A binder for this site on bacterial Archease faces a mixed chemical problem. Exposed strands place tryptophan and isoleucine among polar and acidic side chains, while the neighbouring helices and loop are rich in arginine and lysine. The binder has to cover the greasy parts without burying charges that have no partner.

Target sequence: MIPYEFIEHTADIGIKVKGDSPQDVFIDAARGMFNIIADTRRIKPKEQIEITQEAQGYDELLRGWLSELLYQFSVSGIVFNEFSIQSLSPDAVKAIAWGERAPGQIKTEIKAVTYHELEFKQTKDGYEARVIFDV

Starting design, a minibinder of 70 residues: DLEAEVDQLVANFGLFVKTSSGDLEYLVDRGLYWMESFLRSSGLDDEEREKLFERLYARFEAILEERAAQ

Here is the predicted structure of the unmutated complex.
Amino acid sequence: MIPYEFIEHTADIGIKVKGDSPQDVFIDAARGMFNIIADTRRIKPKEQIEITQEAQGYDELLRGWLSELLYQFSVSGIVFNEFSIQSLSPDAVKAIAWGERAPGQIKTEIKAVTYHELEFKQTKDGYEARVIFDV
Amino acid sequence: DLEAEVDQLVANFGLFVKTSSGDLEYLVDRGLYWMESFLRSSGLDDEEREKLFERLYARFEAILEERAAQ
């Protein structure tokens, strides 16, 4: 008998984000995603990228927004820690993101931004979103 | 090459302020976060960090005042 065994582990992690505006929710969702990926406290806002995404409705647009940022991280190694949204509607976002390459700061690999339980809604006090990541 | 990094940080903050839809209070809060992040990764001792903070603060304040005048 071997002294150890492999166990199957399915680990997803999610965020809930509340904000006074859709822009606040988009920005704070992006911050939440990168705080899962890395310790962003040491990241300098050095490199920048422009982000454009189009979708049908805020929930699909939010997933697209986060997915594009995740993609840009995957190809460049840039951990983003600051965001400016230049325009936002239910159908489109135009933004700039800042960060820097920080391979030594990576905590968790996010493989994908999922559709699972994806939600963006208006509440009495503002806006709220839920996003689940495949890790 | 600390001075080049300082100049780049200031230029980047200028663009961030110009392209942000946030109000002044938000931009001030983000500016403080930018300065803190930079100083934490600088490798400078406490005295040097304090001097650099004051210099960064003055440059960031000038950017924010220009934004507020618009």

All the structures and binding outcomes here are predicted by computation, and none is measured. Each trial alters the running best, which at first is the starting design. Changed residues always belong to the binder, and the residues they touch belong to the target.

Trial 1. In the binder's second helix, Tyr26 hydrogen-bonds to target Arg31. What follows from changing tyrosine 26 to glutamine?

Result: The variant outperforms the start in silico and becomes the running best. Gln26 only grazes target Asp24, but binder Tyr33 gains a hydrogen bond to Thr40, and binder Arg40 settles against Arg41. The old bond appears dispensable, and the helix may sit better without the bulky ring.

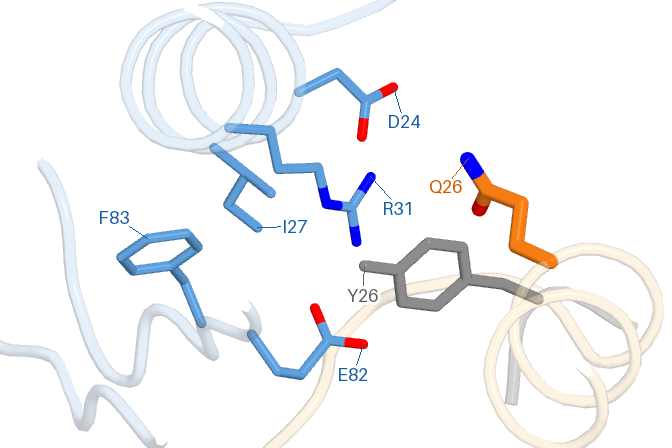
Tyrosine 26 (gray) to glutamine (orange), with target residues in blue, including Asp24, Arg31 and Glu82. Dashes in these pictures mark polar contacts in a single prediction; some don't hold up in repeat predictions, and the text doesn't count them.

Trial 2. Leu9 in the first helix rests on target Pro45, while Ser21 in the loop and Val28 in the second helix have no steady partner. What happens on changing leucine 9 to tyrosine, serine 21 to methionine and valine 28 to alanine?

Result: Predicted affinity is far lower. Tyr9 meets target Lys44 and Pro45, and Met21 reaches Gln23, Ile85 and Gln86, but the second helix loses contacts with Thr40 and Arg41. Those losses may outweigh the gains, though no single change can be blamed.

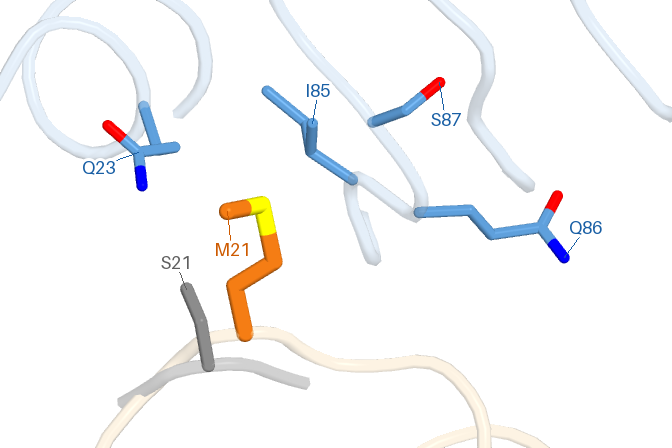
Serine 21 to methionine, with target Gln23, Ile85 and Gln86.

Trial 3. Leu9 touches target Pro45, loop residue Ser20 brushes Ser84, and Arg30 in the second helix lies against Arg31 and forms a salt bridge with Glu82. How does the design respond to changing leucine 9 to serine, serine 20 to threonine and arginine 30 to lysine?

Result: It underperforms badly in silico, and no reliable binding position emerges. Two of the changes look conservative, but their effects cannot be separated from the loss of leucine.

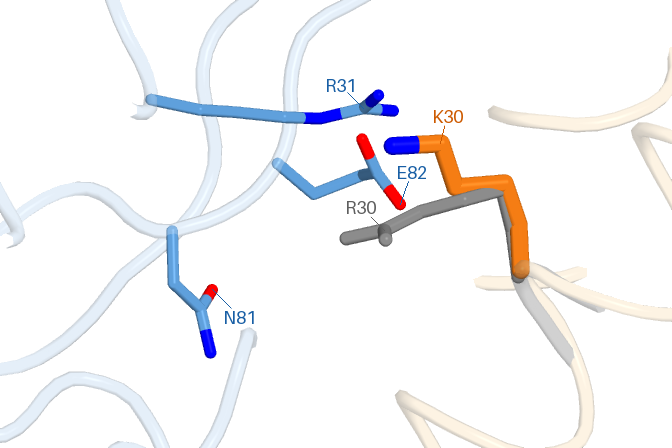
Arginine 30 to lysine, overlaid on the earlier pose, with target Arg31, Asn81 and Glu82.

Trial 4. What comes of changing only leucine 9 to tyrosine, where it meets target Pro45?

Result: Predicted affinity is about the same, and the change is not kept. The ring spans target Lys44 and Pro45, while binder Tyr33 trades a hydrogen bond with Thr40 for one with Asn81, and Ser37 loses its bond to Arg41. The drop in trial 2 therefore probably involves Met21 or Ala28.

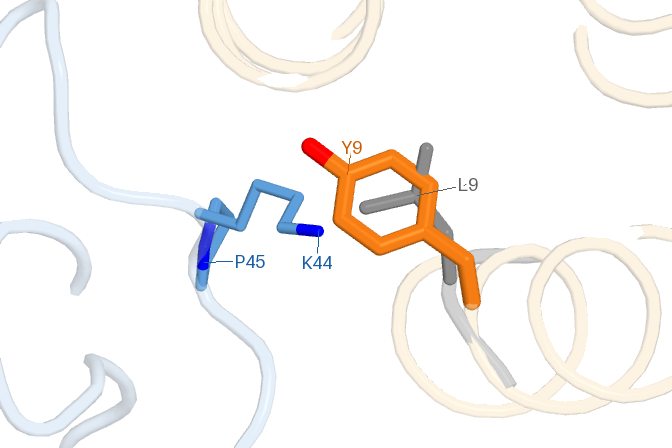
Leucine 9 to tyrosine, with target Lys44 and Pro45.

Trial 5. In the first helix, Gln8 bonds to the backbone of target Lys46 and Leu9 touches Pro45; in the second, Ser37 bonds to the backbone of Arg41. What is the effect of changing glutamine 8 to glutamate, leucine 9 to tyrosine and serine 37 to proline?

Result: Predicted affinity is higher, and all three changes join the running best. Glu8 has no steady partner, Tyr9 lies along target Lys44, Pro45 and Lys46, and Pro37 nestles against Arg42, Ile43 and Lys44. Binder Ser41 gains a hydrogen bond to Lys44, while Glu5 loses its salt bridge there. Broader packing on this loop may repay the lost polar contacts, but the credit cannot be divided.

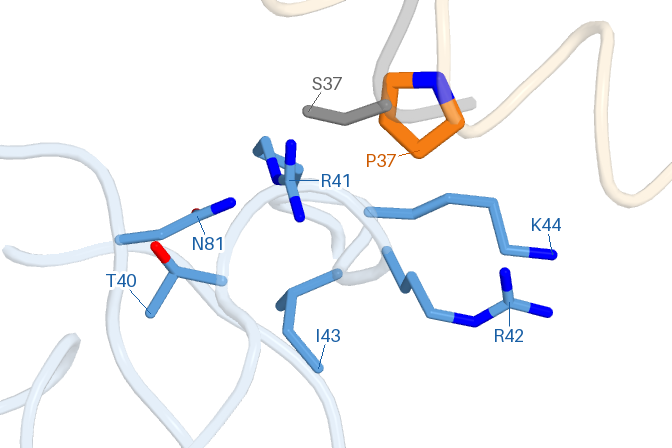
Serine 37 to proline, with target Arg41, Arg42, Ile43 and Lys44.

Trial 6. Asn12 in the first helix bonds to the backbone of target Lys46 and touches Trp98, Leu24 in the second has no steady contact, and Pro37 covers Arg42 to Lys44. What follows from changing asparagine 12 to serine, leucine 24 to isoleucine and proline 37 to alanine?

Result: The variant underperforms the running best in silico. Ser12 only skims target Pro45, Lys46 and Trp98, Ala37 hardly reaches Ile43 and Lys44, and Ile24 stays off the interface. The two smaller side chains probably leave a looser fit.

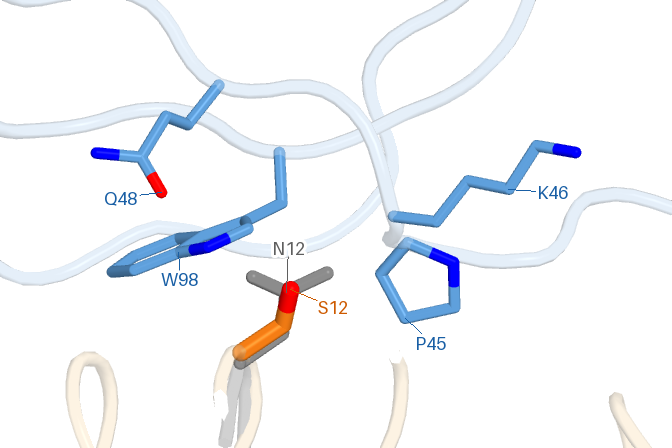
Asparagine 12 to serine, with target Pro45, Lys46 and Trp98.

Trial 7. From the second helix, Tyr33 hydrogen-bonds to target Asn81 and the backbone of Thr40. What happens on changing tyrosine 33 to threonine?

Result: Predicted affinity is much lower. Thr33 makes no lasting contact. It still has a hydroxyl, but apparently cannot deliver it across the gap that the ring spans.

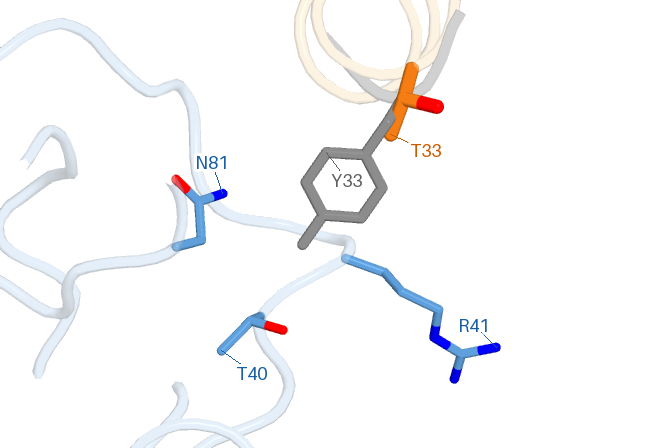
Tyrosine 33 to threonine, with target Thr40, Arg41 and Asn81.

Trial 8. Gly14 in the first helix has no steady contact with the target. What comes of changing glycine 14 to alanine?

Result: In silico, the design underperforms, although alanine generally suits a helix better. Ala14 also stays clear of the target, and binder Thr19 loses its packing against Gln86. The contacts offer no clear explanation.

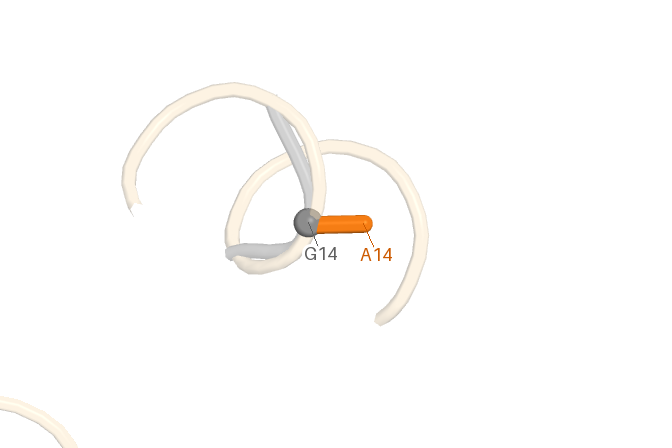
Glycine 14 to alanine, with no target residue near enough to draw.

Trial 9. Leu15 in the first helix rests on target Trp98, while in the second Phe38 leans on Lys44 and Ser41 hydrogen-bonds to it. How does the design respond to changing leucine 15 to valine, phenylalanine 38 to valine and serine 41 to threonine?

Result: Predicted affinity is far lower, and the binder cannot be placed with confidence. The valines offer less nonpolar surface, and all three new residues branch near the backbone, which may strain the helices.

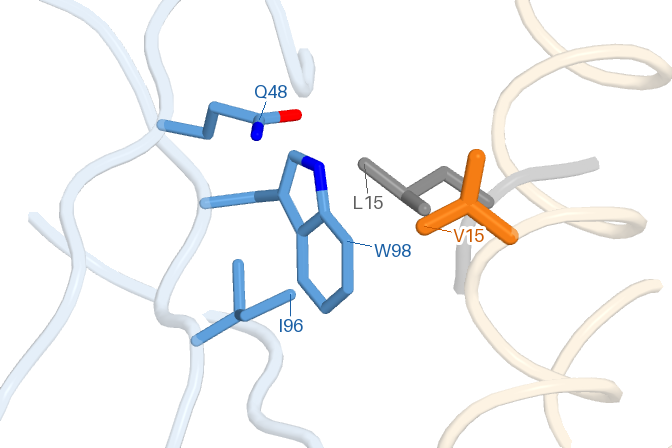
Leucine 15 to valine, with target Gln48, Ile96 and Trp98.

Trial 10. Leu15 touches target Trp98, its neighbour Phe16 covers Glu82, Phe83, Ser84 and Trp98, and Arg40 in the second helix sits near the like charge of Arg42. What is the effect of changing leucine 15 to arginine, phenylalanine 16 to proline and arginine 40 to methionine?

Result: The variant underperforms by a wide margin in silico, with no dependable docked structure. Losing nonpolar cover over target Trp98 is a plausible cause, and proline may also distort the first helix.

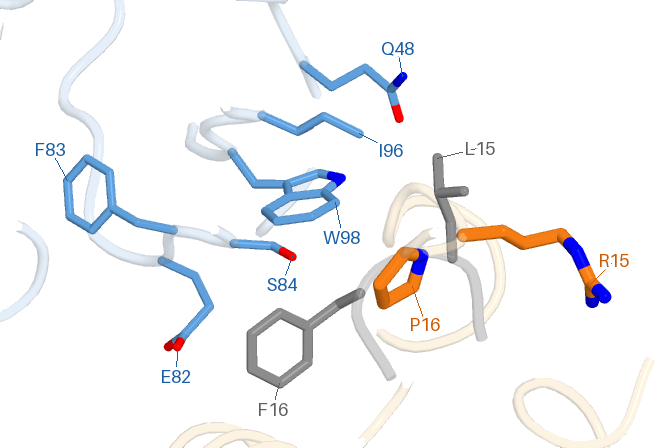
Phenylalanine 16 to proline and leucine 15 to arginine, with target Glu82, Ser84, Ile96 and Trp98.

Trial 11. What follows from changing only arginine 40 to serine, beside the positive charge of target Arg42?

Result: Predicted affinity is essentially unchanged, so Arg40 stays. Ser40 has no steady partner, and binder Asn12 and Thr19 lose packing against Trp98 and Gln86 respectively. Either the repulsion costs little or these losses cancel the relief.

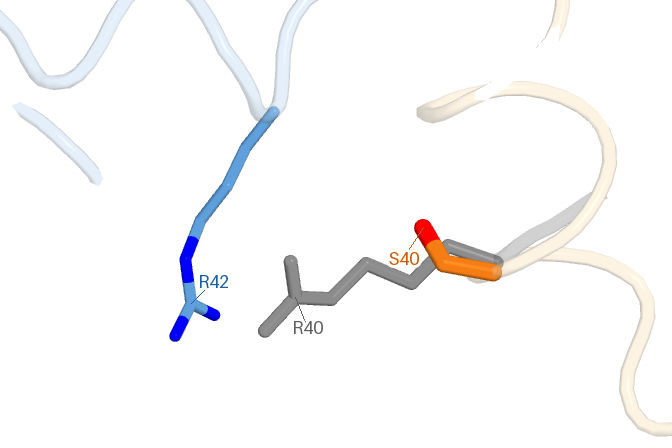
Arginine 40 to serine, with target Arg42.

Trial 12. Phe16 covers target Glu82 to Ser84 and Trp98, Tyr33 bonds to Thr40 and Asn81, and Phe38 leans on Lys44. What happens on changing phenylalanine 16 to tryptophan, tyrosine 33 to glutamate and phenylalanine 38 to methionine?

Result: A much lower affinity is predicted. Trp16 touches target Glu82 and Trp98 and bonds to the backbone of Phe83, and Met38 keeps Lys44, but Glu33 finds no partner. Binder Trp34 also slips off Trp98. Given trial 7, losing Tyr33 could be enough, though the other changes may contribute.

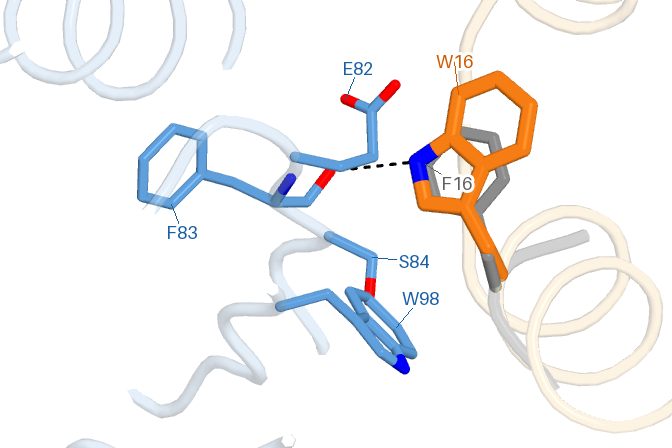
Phenylalanine 16 to tryptophan, with target Glu82, Phe83, Ser84 and Trp98.

Trial 13. Leu15 and Phe16 share target Trp98, and Pro37 lies against Arg42 to Lys44. What comes of changing leucine 15 to arginine, phenylalanine 16 to glutamine and proline 37 to isoleucine?

Result: The design underperforms heavily in silico and docks differently. Arg15 and Gln16 make no steady contact, while Ile37 lands on target Phe73, Ser74, Pro103 and Ile106. The polar pair probably cannot hold the original patch.

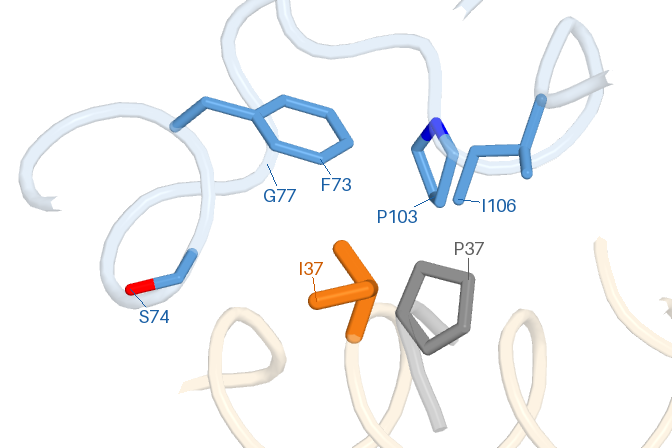
Proline 37 to isoleucine, with the old binder overlaid on the new pose beside target Phe73, Ser74, Pro103 and Ile106.

Trial 14. Trp34 in the second helix joins Leu15 and Phe16 on target Trp98, touches Pro45 and hydrogen-bonds to Glu82. How does the design respond to changing leucine 15 to isoleucine, phenylalanine 16 to glutamate and tryptophan 34 to arginine?

Result: Predicted affinity is far lower, and the binder's placement is uncertain. Exchanging two aromatic side chains for charges, which are costly to bury, likely dismantles the nonpolar centre of the interface.

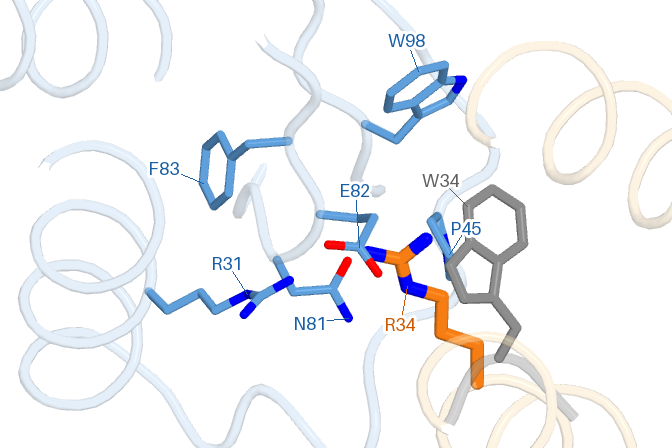
Tryptophan 34 to arginine, overlaid on the earlier pose, with target Pro45, Glu82 and Trp98.

Trial 15. What is the effect of changing only phenylalanine 16 to valine, where it covers target Glu82, Phe83, Ser84 and Trp98?

Result: The variant underperforms severely in silico, without a trustworthy binding position. Valine is nonpolar too, so this spot seems to need the reach and flat face of the ring, although valine's poorer fit in helices may also matter.

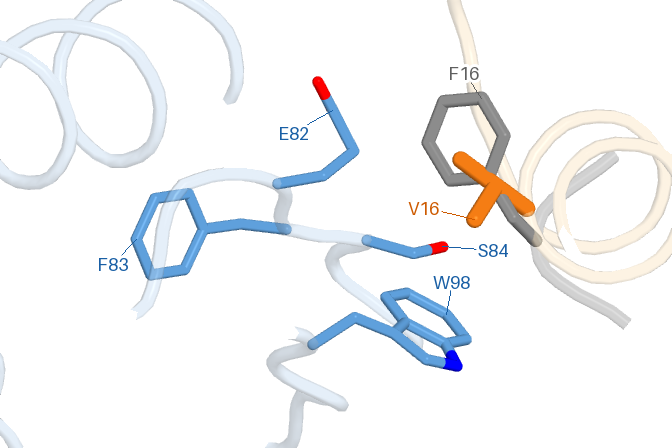
Phenylalanine 16 to valine, with target Glu82, Phe83, Ser84 and Trp98.

Trial 16. Ser20, in the loop after the first helix, just brushes target Ser84. What follows from changing serine 20 to glutamine?

Result: Predicted affinity is much lower, and no convincing complex is modelled. So faint a contact does not explain this. The loop may need a small, unbranched residue, which would also fit trial 3, where threonine occupies this position.

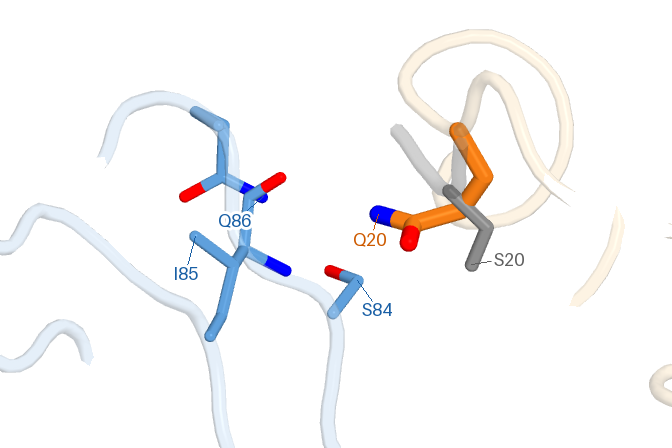
Serine 20 to glutamine, overlaid on the earlier pose, with target Ser84, Ile85 and Gln86.

Trial 17. Asn12 meets target Lys46 and Trp98, Lys18 in the first helix has no steady partner, and Tyr33 bonds to Thr40 and Asn81. What happens on changing asparagine 12 to aspartate, lysine 18 to alanine and tyrosine 33 to arginine?

Result: In silico the variant greatly underperforms and has no reliable placement. Two residues that bond to the target's backbone are replaced together, and charged substitutes probably cannot reproduce those bonds.

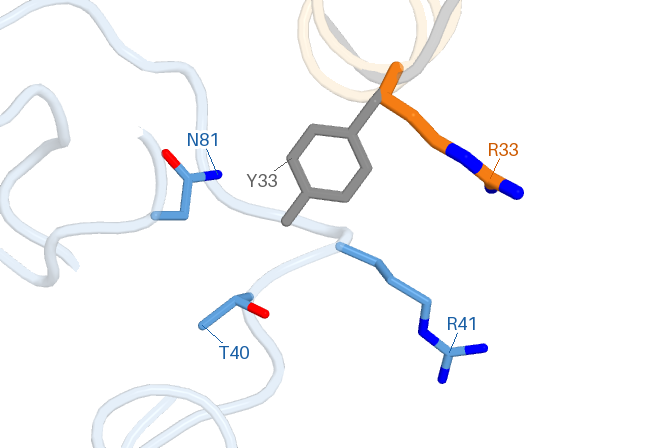
Tyrosine 33 to arginine, overlaid on the earlier pose, with target Thr40, Arg41 and Asn81.

The overall best is the design from trial 5, with far higher predicted affinity than the start. It carries glutamine 8 to glutamate, leucine 9 to tyrosine, tyrosine 26 to glutamine and serine 37 to proline.

Final sequence: DLEAEVDEYVANFGLFVKTSSGDLEQLVDRGLYWMEPFLRSSGLDDEEREKLFERLYARFEAILEERAAQ

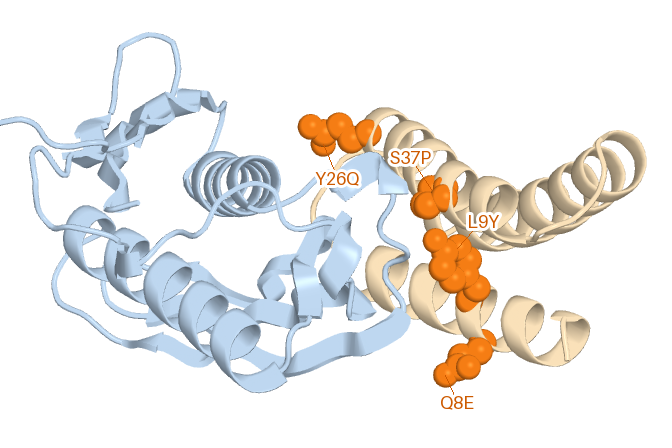
The final complex, with the target pale blue, the binder pale orange and side chains that differ from the start as orange spheres.

The predictions favor a binder that gathers Leu15, Phe16 and Trp34 around target Trp98, with Tyr33 reaching out to bond to Thr40 and Asn81. Single changes support the ring at position 16 and the long, hydroxyl-tipped side chain at 33, whereas Leu15 and Trp34 are tested only in combinations. Around this centre, the favored design pairs binder Asn12 with the backbone of target Lys46, Thr19 with Ser84, and Arg30 with Glu82.

Along the target's basic stretch from Arg42 to Lys46, the predictions favor close packing, supplied collectively by binder Tyr9, Pro37 and Phe38, while removing the positive charge at binder position 40 brings no gain. They also prefer glutamine to tyrosine at 26, and small residues at 14 and 20 despite little or no contact there. They argue against short side chains at 16 or 33, charges in the nonpolar centre, and the assumption that a residue off the interface is free to change.